The target is alpha-ribazole phosphatase from Bacillaceae.

Target sequence: MGANSLIHVYLIRHGITKYNLDRRYLGHTDEPLLYNNQHQFSDISQQLADTTFDYCFTSDLKRCTQTGRLLLNDHMFCEDKRLRELHFGDWEGATYQTLKHLPAYQAWLHDMVNIAPPNGESFVRLRARVNEFFQEFFSSQNKKEKNVLLVTHGGVIRACLIMFKIAKNLWDYPIEHGKGFKLSFQFDKHKEEWICNSWSEVPTLEKGL

Starting minibinder sequence: MRRRRRSRRQFYRLREKFIRFRKLLENGEEFTEEEEERFEEVLHALALYLFTGPTDFTIEDLR

Modelled complex:
Amino acid sequence: MGANSLIHVYLIRHGITKYNLDRRYLGHTDEPLLYNNQHQFSDISQQLADTTFDYCFTSDLKRCTQTGRLLLNDHMFCEDKRLRELHFGDWEGATYQTLKHLPAYQAWLHDMVNIAPPNGESFVRLRARVNEFFQEFFSSQNKKEKNVLLVTHGGVIRACLIMFKIAKNLWDYPIEHGKGFKLSFQFDKHKEEWICNSWSEVPTLEKGL
Amino acid sequence: MRRRRRSRRQFYRLREKFIRFRKLLENGEEFTEEEEERFEEVLHALALYLFTGPTDFTIEDLR
């Protein structure tokens, strides 16, 4: 039971970009948020309206900072490179049609966790840098209740869900643009660490979803 | 909301196909050339969903 949760982390995936619609791999390439997608945030903005955020973070990529500004117009966000999407290296901007016959791409499809795109990074490396961010963040926290907004990318959210034992596999949950998860943490004095003891999707799912 | 429900349903259908193929491989099943091609299409669609985000038409187009 999460009755004594002290830190609530809202992990929100940036809104949709042109590369996403074009089915192009998008990692460190600094594609901006699509101009006319503000309506994708109406439900989540309504749900967040009564929450006071003590910390606001984004990755340093434009699509995340632009999303953060739309969600919390007057807030200042701390940008952190460790919250960037997977670096797709040579595959940045590429489509399946251009990659499908490459042996390296075929190998990556069979082991996306351990294999890195050429001149890119593996999911294991992404998970490590995300873990560093959270270790640093939690190490400075007291026991006062806090709300944290973190606007980031699909891969980073998947890493968080695995890291905090909500998911076992990359494919366990859909991670939708402009939506995300609320993770609630309690400090476990026995283990001397923050433990995620409950979670929910944001915005709240209607029955049947 | 209707678009969201459809997108999520498409994801779960894709995931179920992927899991089914993985179980067959874990059990030592050999795939025909056609089955290998279909599995690669499922892997590709899943990878795109995981890292580029859902498009309502990618999952449907791979059927």
């Amino acid at each position: 039971m999460g009755a004594n949760s002290l830190i609530h982390v809202y992990l929100i995936r940036h809104g949709i970009t042109k590369y996403n619609l074009d089915r192009r791999y998008l990692g460190h390439t600094d594609e901006p948020l699509l101009y006319n997608n503000q309506h994708q945030f109406s439900d989540i903005s309504q749900q967040l309206a009564d929450t006071t955020f003590d910390y606001c973070f984004t990755s340093d990529l434009k699509r995340c900072t632009q999303t953060g500004r739309l969600l919390l117009n007057d807030h200042m966000f701390c940008e952190d490179k460790r919250l960037r999407e997977l670096h797709f290296g040579d595959w940045e901007g590429a489509t399946y049609q251009t990659l499908k016959h490459l042996p390296a791409y075929q190998a990556w499809l069979h082991d996306m966790v351990n294999i890195a795109p050429p001149n890119g990074e593996s999911f294991v490396r992404l998970r490590a840098r995300v873990n560093e961010f959270f270790q640093e963040f939690f190490s400075s926290q007291n026991k006062k209740e806090k709300n944290v907004l973190l606007v980031t990318h699909g891969g980073v959210i998947r890493a968080c869900l695995i890291m905090f034992k909500i998911a076992k596999n990359l494919w366990d949950y859909p991670i939708e643009h402009g939506k995300g998860f609320k993770l609630s943490f309690q400090f476990d004095k026995h283990k001397e660490e923050w433990i995620c003891n409950s979670w929910s999707e944001v915005p709240t799912l209607e029955k049947g979803l | 909301m209707r678009r969201r429900r459809r997108s999520r349903r498409q994801f779960y259908r894709l995931r179920e196909k992927f899991i089914r193929f993985r179980k067959l491989l874990e059990n030592g099943e050999e795939f025909t050339e056609e089955e290998e091609e279909r599995f690669e299409e499922v892997l590709h669609a899943l990878a795109l969903y995981l890292f580029t985000g859902p498009t309502d038409f990618t999952i449907e187009d791979l059927r």

All structures and binding effects described here are predicted by computation, and none has been measured.

The first design substitutes R5M and F11S in the binder's first helix, and predicted affinity falls. R5 rests against target L209, whereas methionine finds no steady partner. F11 covers target Y173 and P174, but serine only grazes the proline. Removing the ring probably sacrifices useful nonpolar contact, though either substitution could be responsible. The starting sequence remains the running best.

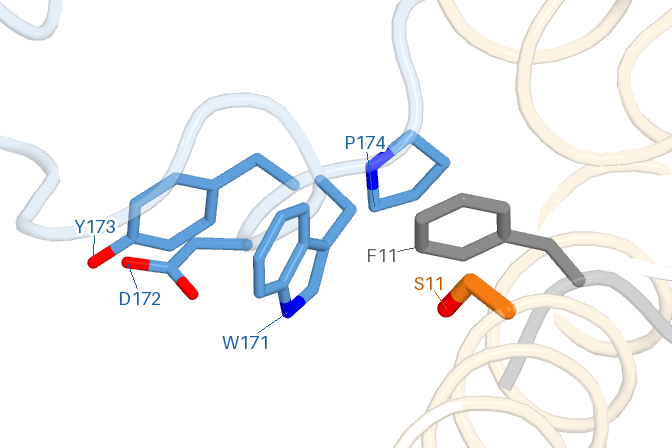
F11S beside target W171, D172, Y173 and P174, with the old side chain gray, the new one orange and target residues blue. Here and below, any dashes link polar atoms that lie close in one sampled model; the text follows the consensus of the predictions, so the two can differ.

Next come L25E in the first helix and F51W in the second, and the design ranks better. Binder position 25 goes from no steady contact to merely brushing target H110. F51 sits among target L86, F88, W108 and M112, and tryptophan keeps those neighbors while also reaching Y25, E85 and G155. The larger ring seems to fill this mostly hydrophobic pocket more completely, although its effect is not isolated. Both substitutions enter the running best.

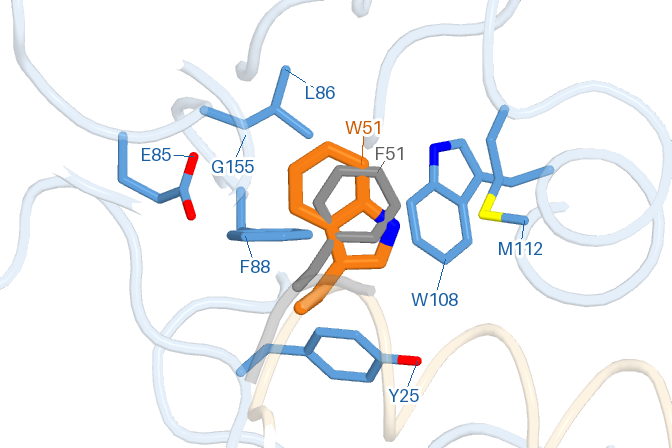
F51W among target Y25, E85, L86, F88, W108, M112 and G155.

With L43V and H44W in the second helix, the design is expected to be a weaker binder. Valine retains leucine's contacts with target L109 and H110. H44 lies against target Y96, K100, Y105 and L109; tryptophan adds a hydrogen bond to Y96 but leaves K100 and Y105. The bulkier ring may fit this surface less well despite its new bond.

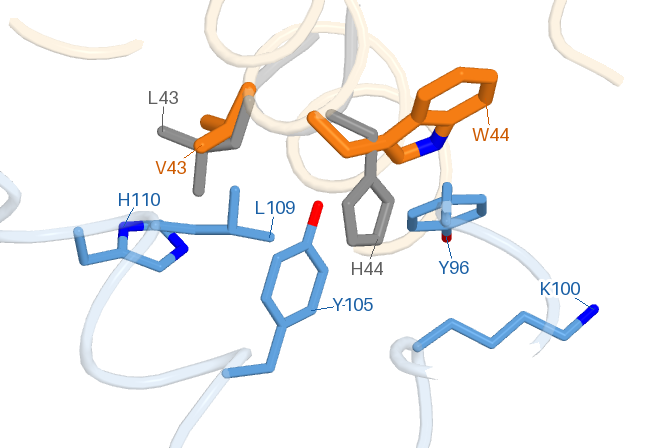
H44W and L43V with target Y96, K100, Y105, L109 and H110.

Pairing R4Y with F18W in the first helix is computed to be unfavorable. Tyrosine stays near target E176 and K179 but cannot form arginine's salt bridge to E176. That loss may outweigh any relief from removing a positive charge beside K179. At binder position 18, tryptophan keeps the contact with target W171 and adds N169, so nothing there clearly explains the decline.

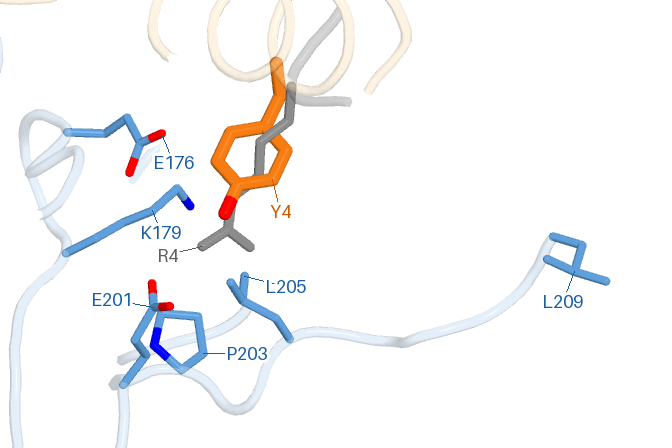
R4Y near target E176, K179, E201, P203, L205 and L209.

A47Q in the second helix and L62M in the binder's tail together rank worse. Alanine touches target M112, while glutamine instead reaches Y25, W108 and L109, hydrogen bonding to Y25. A longer, polar side chain may be costly to bury among these hydrophobic residues. L62 has no steady contact, and methionine only skims target L21 and N36.

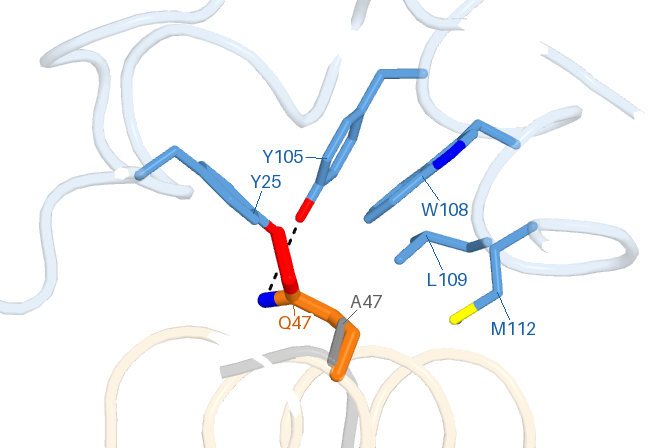
A47Q with target Y25, Y105, W108, L109 and M112.

When H44I and A47P are introduced, predicted affinity falls sharply. Of histidine's target neighbors, isoleucine retains only Y96. Proline keeps alanine's contact with target M112 and adds L109, but it lacks the backbone hydrogen that a helix uses for bonding. Strain in the second helix is a plausible cause, especially as binder F39 and L43 lose touch with target H110 and L109, respectively.

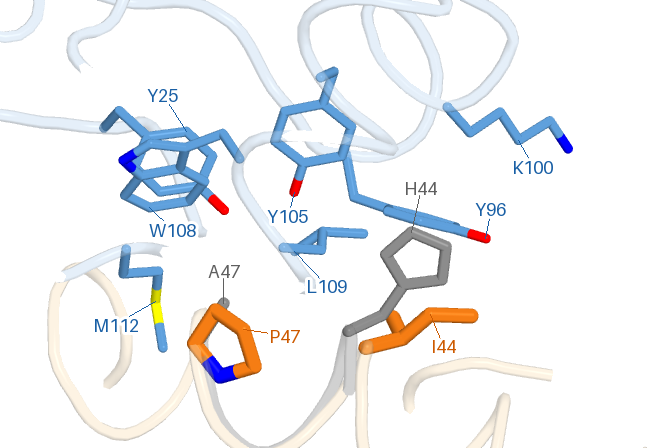
A47P and H44I with target Y25, Y96, K100, Y105, W108, L109 and M112.

The combination of R15V in the first helix and L62F in the tail is predicted to be harmless, with no clear gain. Valine stays on target W171 but loses arginine's hydrogen bond to the D172 backbone. Phenylalanine settles the previously unengaged position against target I16, L21, L34 and N37. The effects may cancel or both be small, and neither substitution is kept.

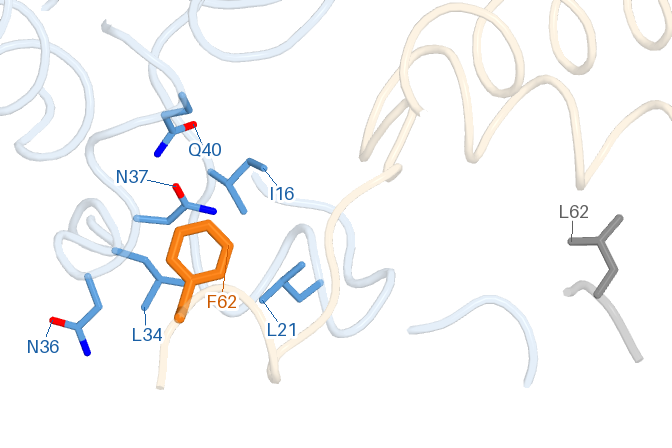
L62F near target I16, L21, L34, N36, N37 and Q40, with the old binder overlaid on the new pose.

A design carrying F39T in the second helix and L62W ranks worse. Tryptophan reaches the same target patch that phenylalanine does, while threonine gives up the contact between binder F39 and target H110. That missing ring is a reasonable suspect, though a cost from tryptophan cannot be excluded.

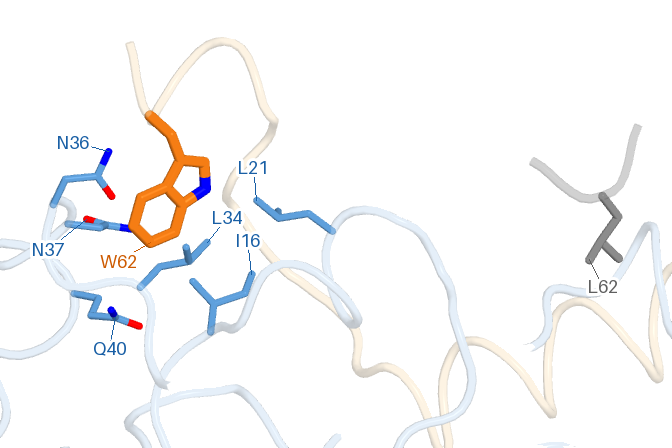
L62W near target I16, L21, L34, N36, N37 and Q40, with the old binder overlaid on the new pose.

Substituting F11W and T52V leaves predicted affinity about the same. Binder position 11 remains aromatic and stays on target P174, trading Y173 for W171. At the end of the second helix, valine preserves threonine's backbone hydrogen bonds to target N20 and H177, adds one to R13, and extends its contact from R23 to N20, R24 and Y25. Backbone bonds need no hydroxyl, which may explain the tolerance. The running best is unchanged.

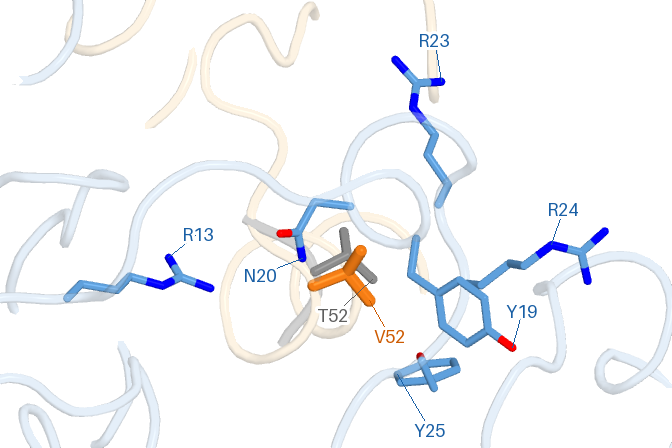
T52V with target R13, Y19, N20, R23, R24 and Y25.

L46F in the second helix, with F57L in the tail, is predicted to be harmful. Binder position 46 touches target W171 with either side chain, but position 57 loses its hold on target R23. An aromatic face can interact favorably with arginine in a way leucine cannot. That may be the cost, although crowding from F46 is also possible.

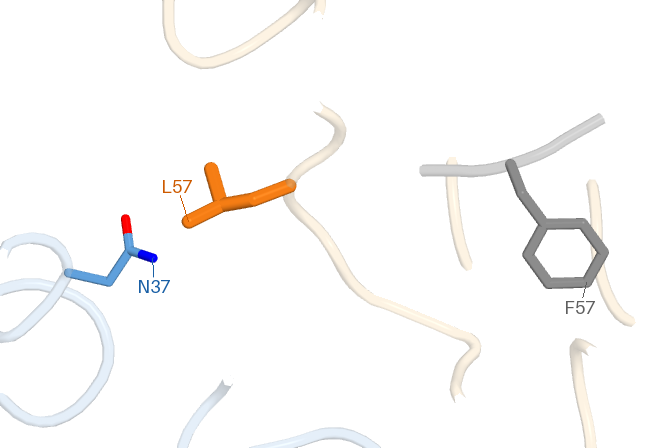
F57L and target N37, with the old binder overlaid on the new pose.

With F11I and R15M, the design is expected to be a much weaker binder. Isoleucine loses target Y173 and scarcely reaches P174. Methionine remains on target W171 without arginine's bond to the D172 backbone. Because the R15V design loses that same bond and holds its rank, suspicion falls on binder position 11: designs fare poorly with serine or isoleucine there but tolerate tryptophan, suggesting a need for an aromatic ring.

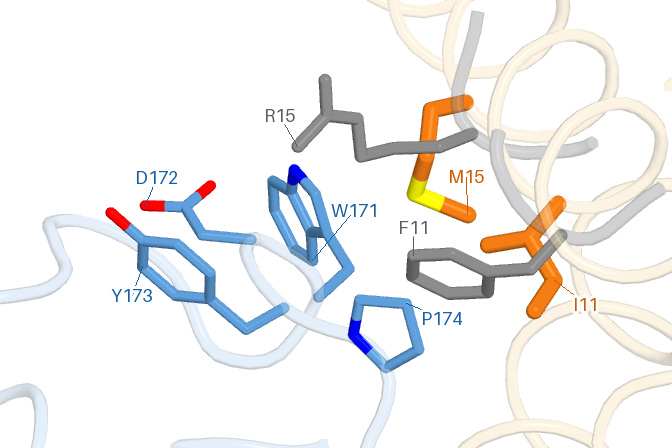
F11I and R15M beside target W171, D172, Y173 and P174.

R5K and L50K together are computed to be strongly unfavorable. Binder L50, late in the second helix, nestles among target M112, R158, L170 and W171. Lysine abandons them all and only brushes target R13, probably because a positive charge suits neither the hydrophobic pocket nor nearby R158. Binder position 5 also loses target L209, which may add to the penalty.

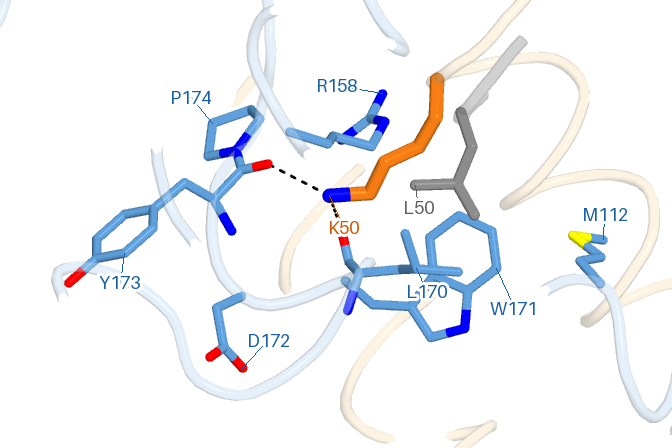
L50K with target M112, R158, L170, W171, D172, Y173 and P174.

Combining L50P with R63Y also ranks far worse. Proline leaves leucine's pocket for target H177, the binder shifts its pose, and its R4 loses the salt bridge to target E176. The binder's terminal position 63 has no steady contact before or after. The likelier cause is therefore the vacated pocket, perhaps compounded by proline's constraint on the backbone.

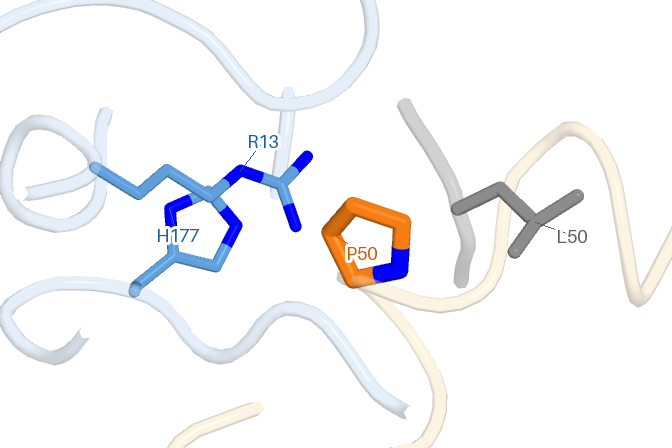
L50P with target R13 and H177, and the old binder overlaid on the new pose.

F18V and G53L produce a design that ranks about level with the running best. Valine maintains phenylalanine's contact with target W171. Just past the second helix, glycine hardly meets target R13 and H177, whereas leucine lies against I16, N20, L21 and H177 and makes a backbone hydrogen bond to R23. Meanwhile, binder L48, L50 and W51 lose target Y25, W171 and M112, respectively, possibly offsetting the gain. The pair is not retained.

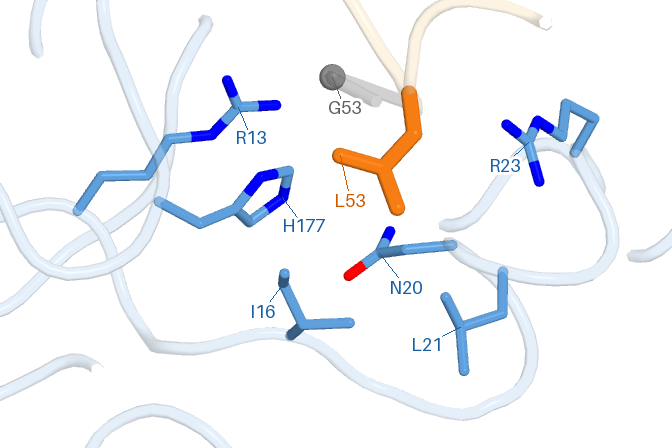
G53L among target R13, I16, N20, L21, R23 and H177.

In the tail, T55N and F57Y are computed to be neutral together and are not carried forward. Asparagine reaches target E176, where threonine has no steady partner. Tyrosine preserves phenylalanine's contact with target R23, consistent with either ring serving there.

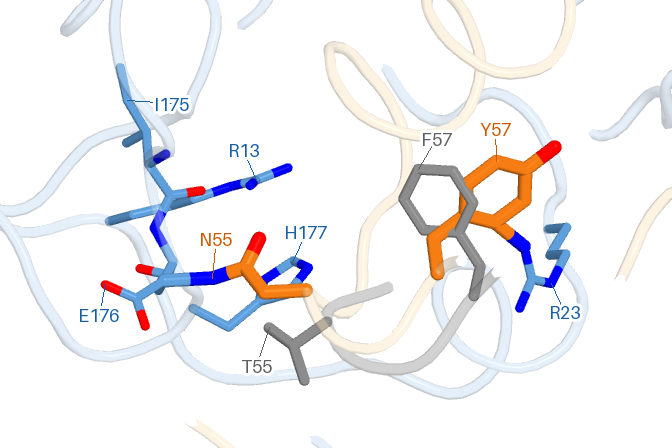
T55N and F57Y with target R13, R23, I175, E176 and H177.

Another tail pair, T55I and D61E, leaves predicted affinity essentially unchanged. Isoleucine finds a hydrophobic surface on target I16 and L21, while binder F57 moves from target R23 to I16. Neither acidic residue at binder position 61 engages the target steadily. The tail seems to rearrange without net benefit, and the running best stands.

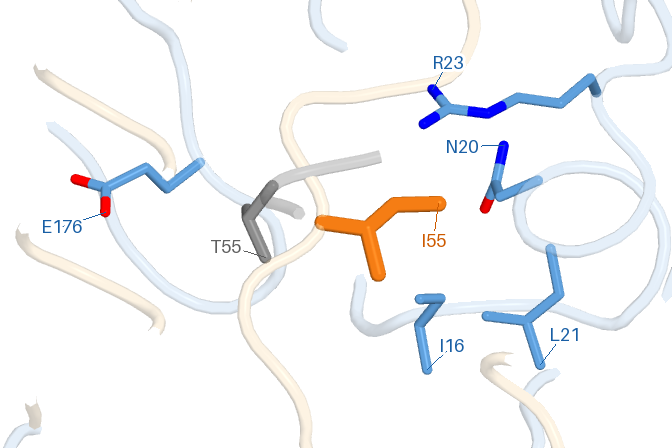
T55I near target I16, N20, L21, R23 and E176.

With E40L and L43G in the second helix, predicted affinity rises. Binder position 40 exchanges a hydrogen bond to target H110 for contact with Q106. L43 leans on target L109 and H110, while glycine only grazes L109. Elsewhere, binder R22 regains contact with target W171, and binder E25 and F31 engage target H110 through a hydrogen bond and packing, respectively. Glycine usually destabilizes helices, but removing bulk here may let neighboring residues settle closer. Neither substitution can be credited alone, and both join the running best.

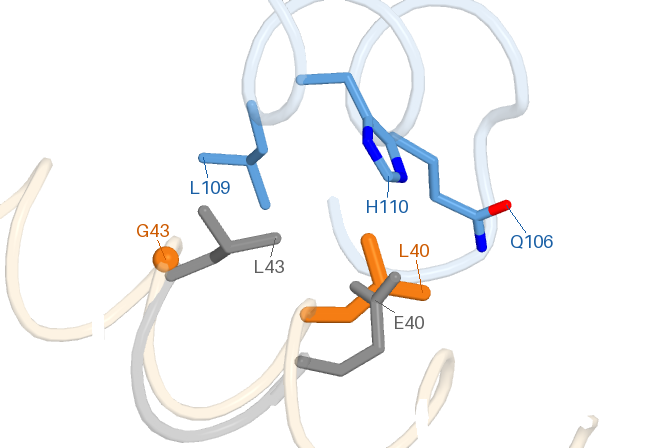
E40L and L43G beside target Q106, L109 and H110.

Applying G43V and W51T to that design is predicted to be very harmful. Threonine keeps target Y25 and F88 and adds L26, but loses tryptophan's contacts with E85, L86, W108, F123, G155 and L170. Leaving so much of the pocket empty is probably the main cost. Valine restores contact with target L109, yet its bulk may also hurt, since binder R22 and E25 lose their newly gained interactions.

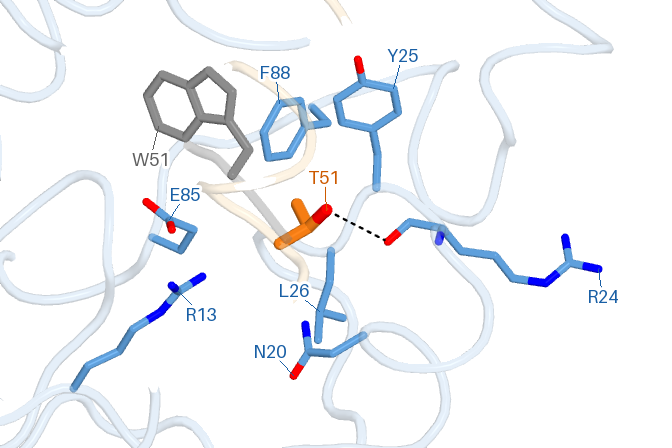
W51T with target R13, N20, R24, Y25, L26, E85 and F88.

The best design overall carries L25E, E40L, L43G and F51W. It ranks better than the start, and its interface is predicted with confidence.

Final sequence: MRRRRRSRRQFYRLREKFIRFRKLEENGEEFTEEEEERFLEVGHALALYLWTGPTDFTIEDLR

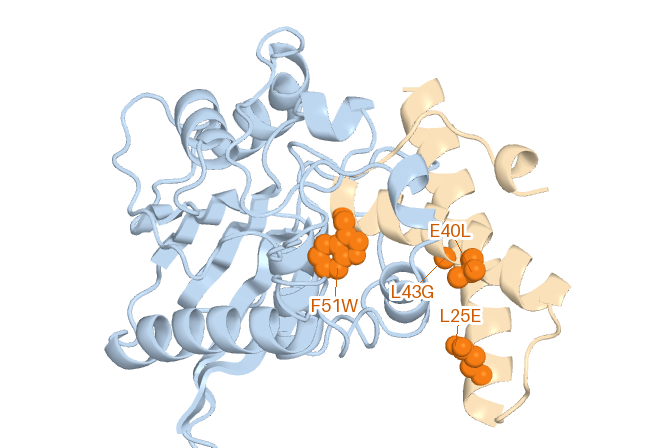
The final complex, with the target pale blue, the binder pale orange and side chains that differ from the start as orange spheres.

Against this target, the predictions favor a hydrophobic anchor near the end of the binder's second helix: tryptophan at 51 in the pocket lined by target Y25, L86, F88 and W108, and leucine at 50 against target M112, R158 and W171. Next to them, binder position 52 supplies backbone hydrogen bonds as either threonine or valine. Earlier in that helix, L40 and G43 are favored as a pair, with F39, H44 and a small A47 retained.

On the first helix, the predictions favor an aromatic residue at 11 over target P174, and the best design keeps binder R4 and R8 in salt bridges with target E176, with E25 bonding to target H110. In the tail, a ring at 57 appears useful, while extra hydrophobic contacts bring no clear predicted gain. Since the substitutions come in pairs, these preferences remain inferences. The changes most worth avoiding appear to be proline in the second helix, a positive charge at 50, a small side chain at 51 and loss of the ring at 11.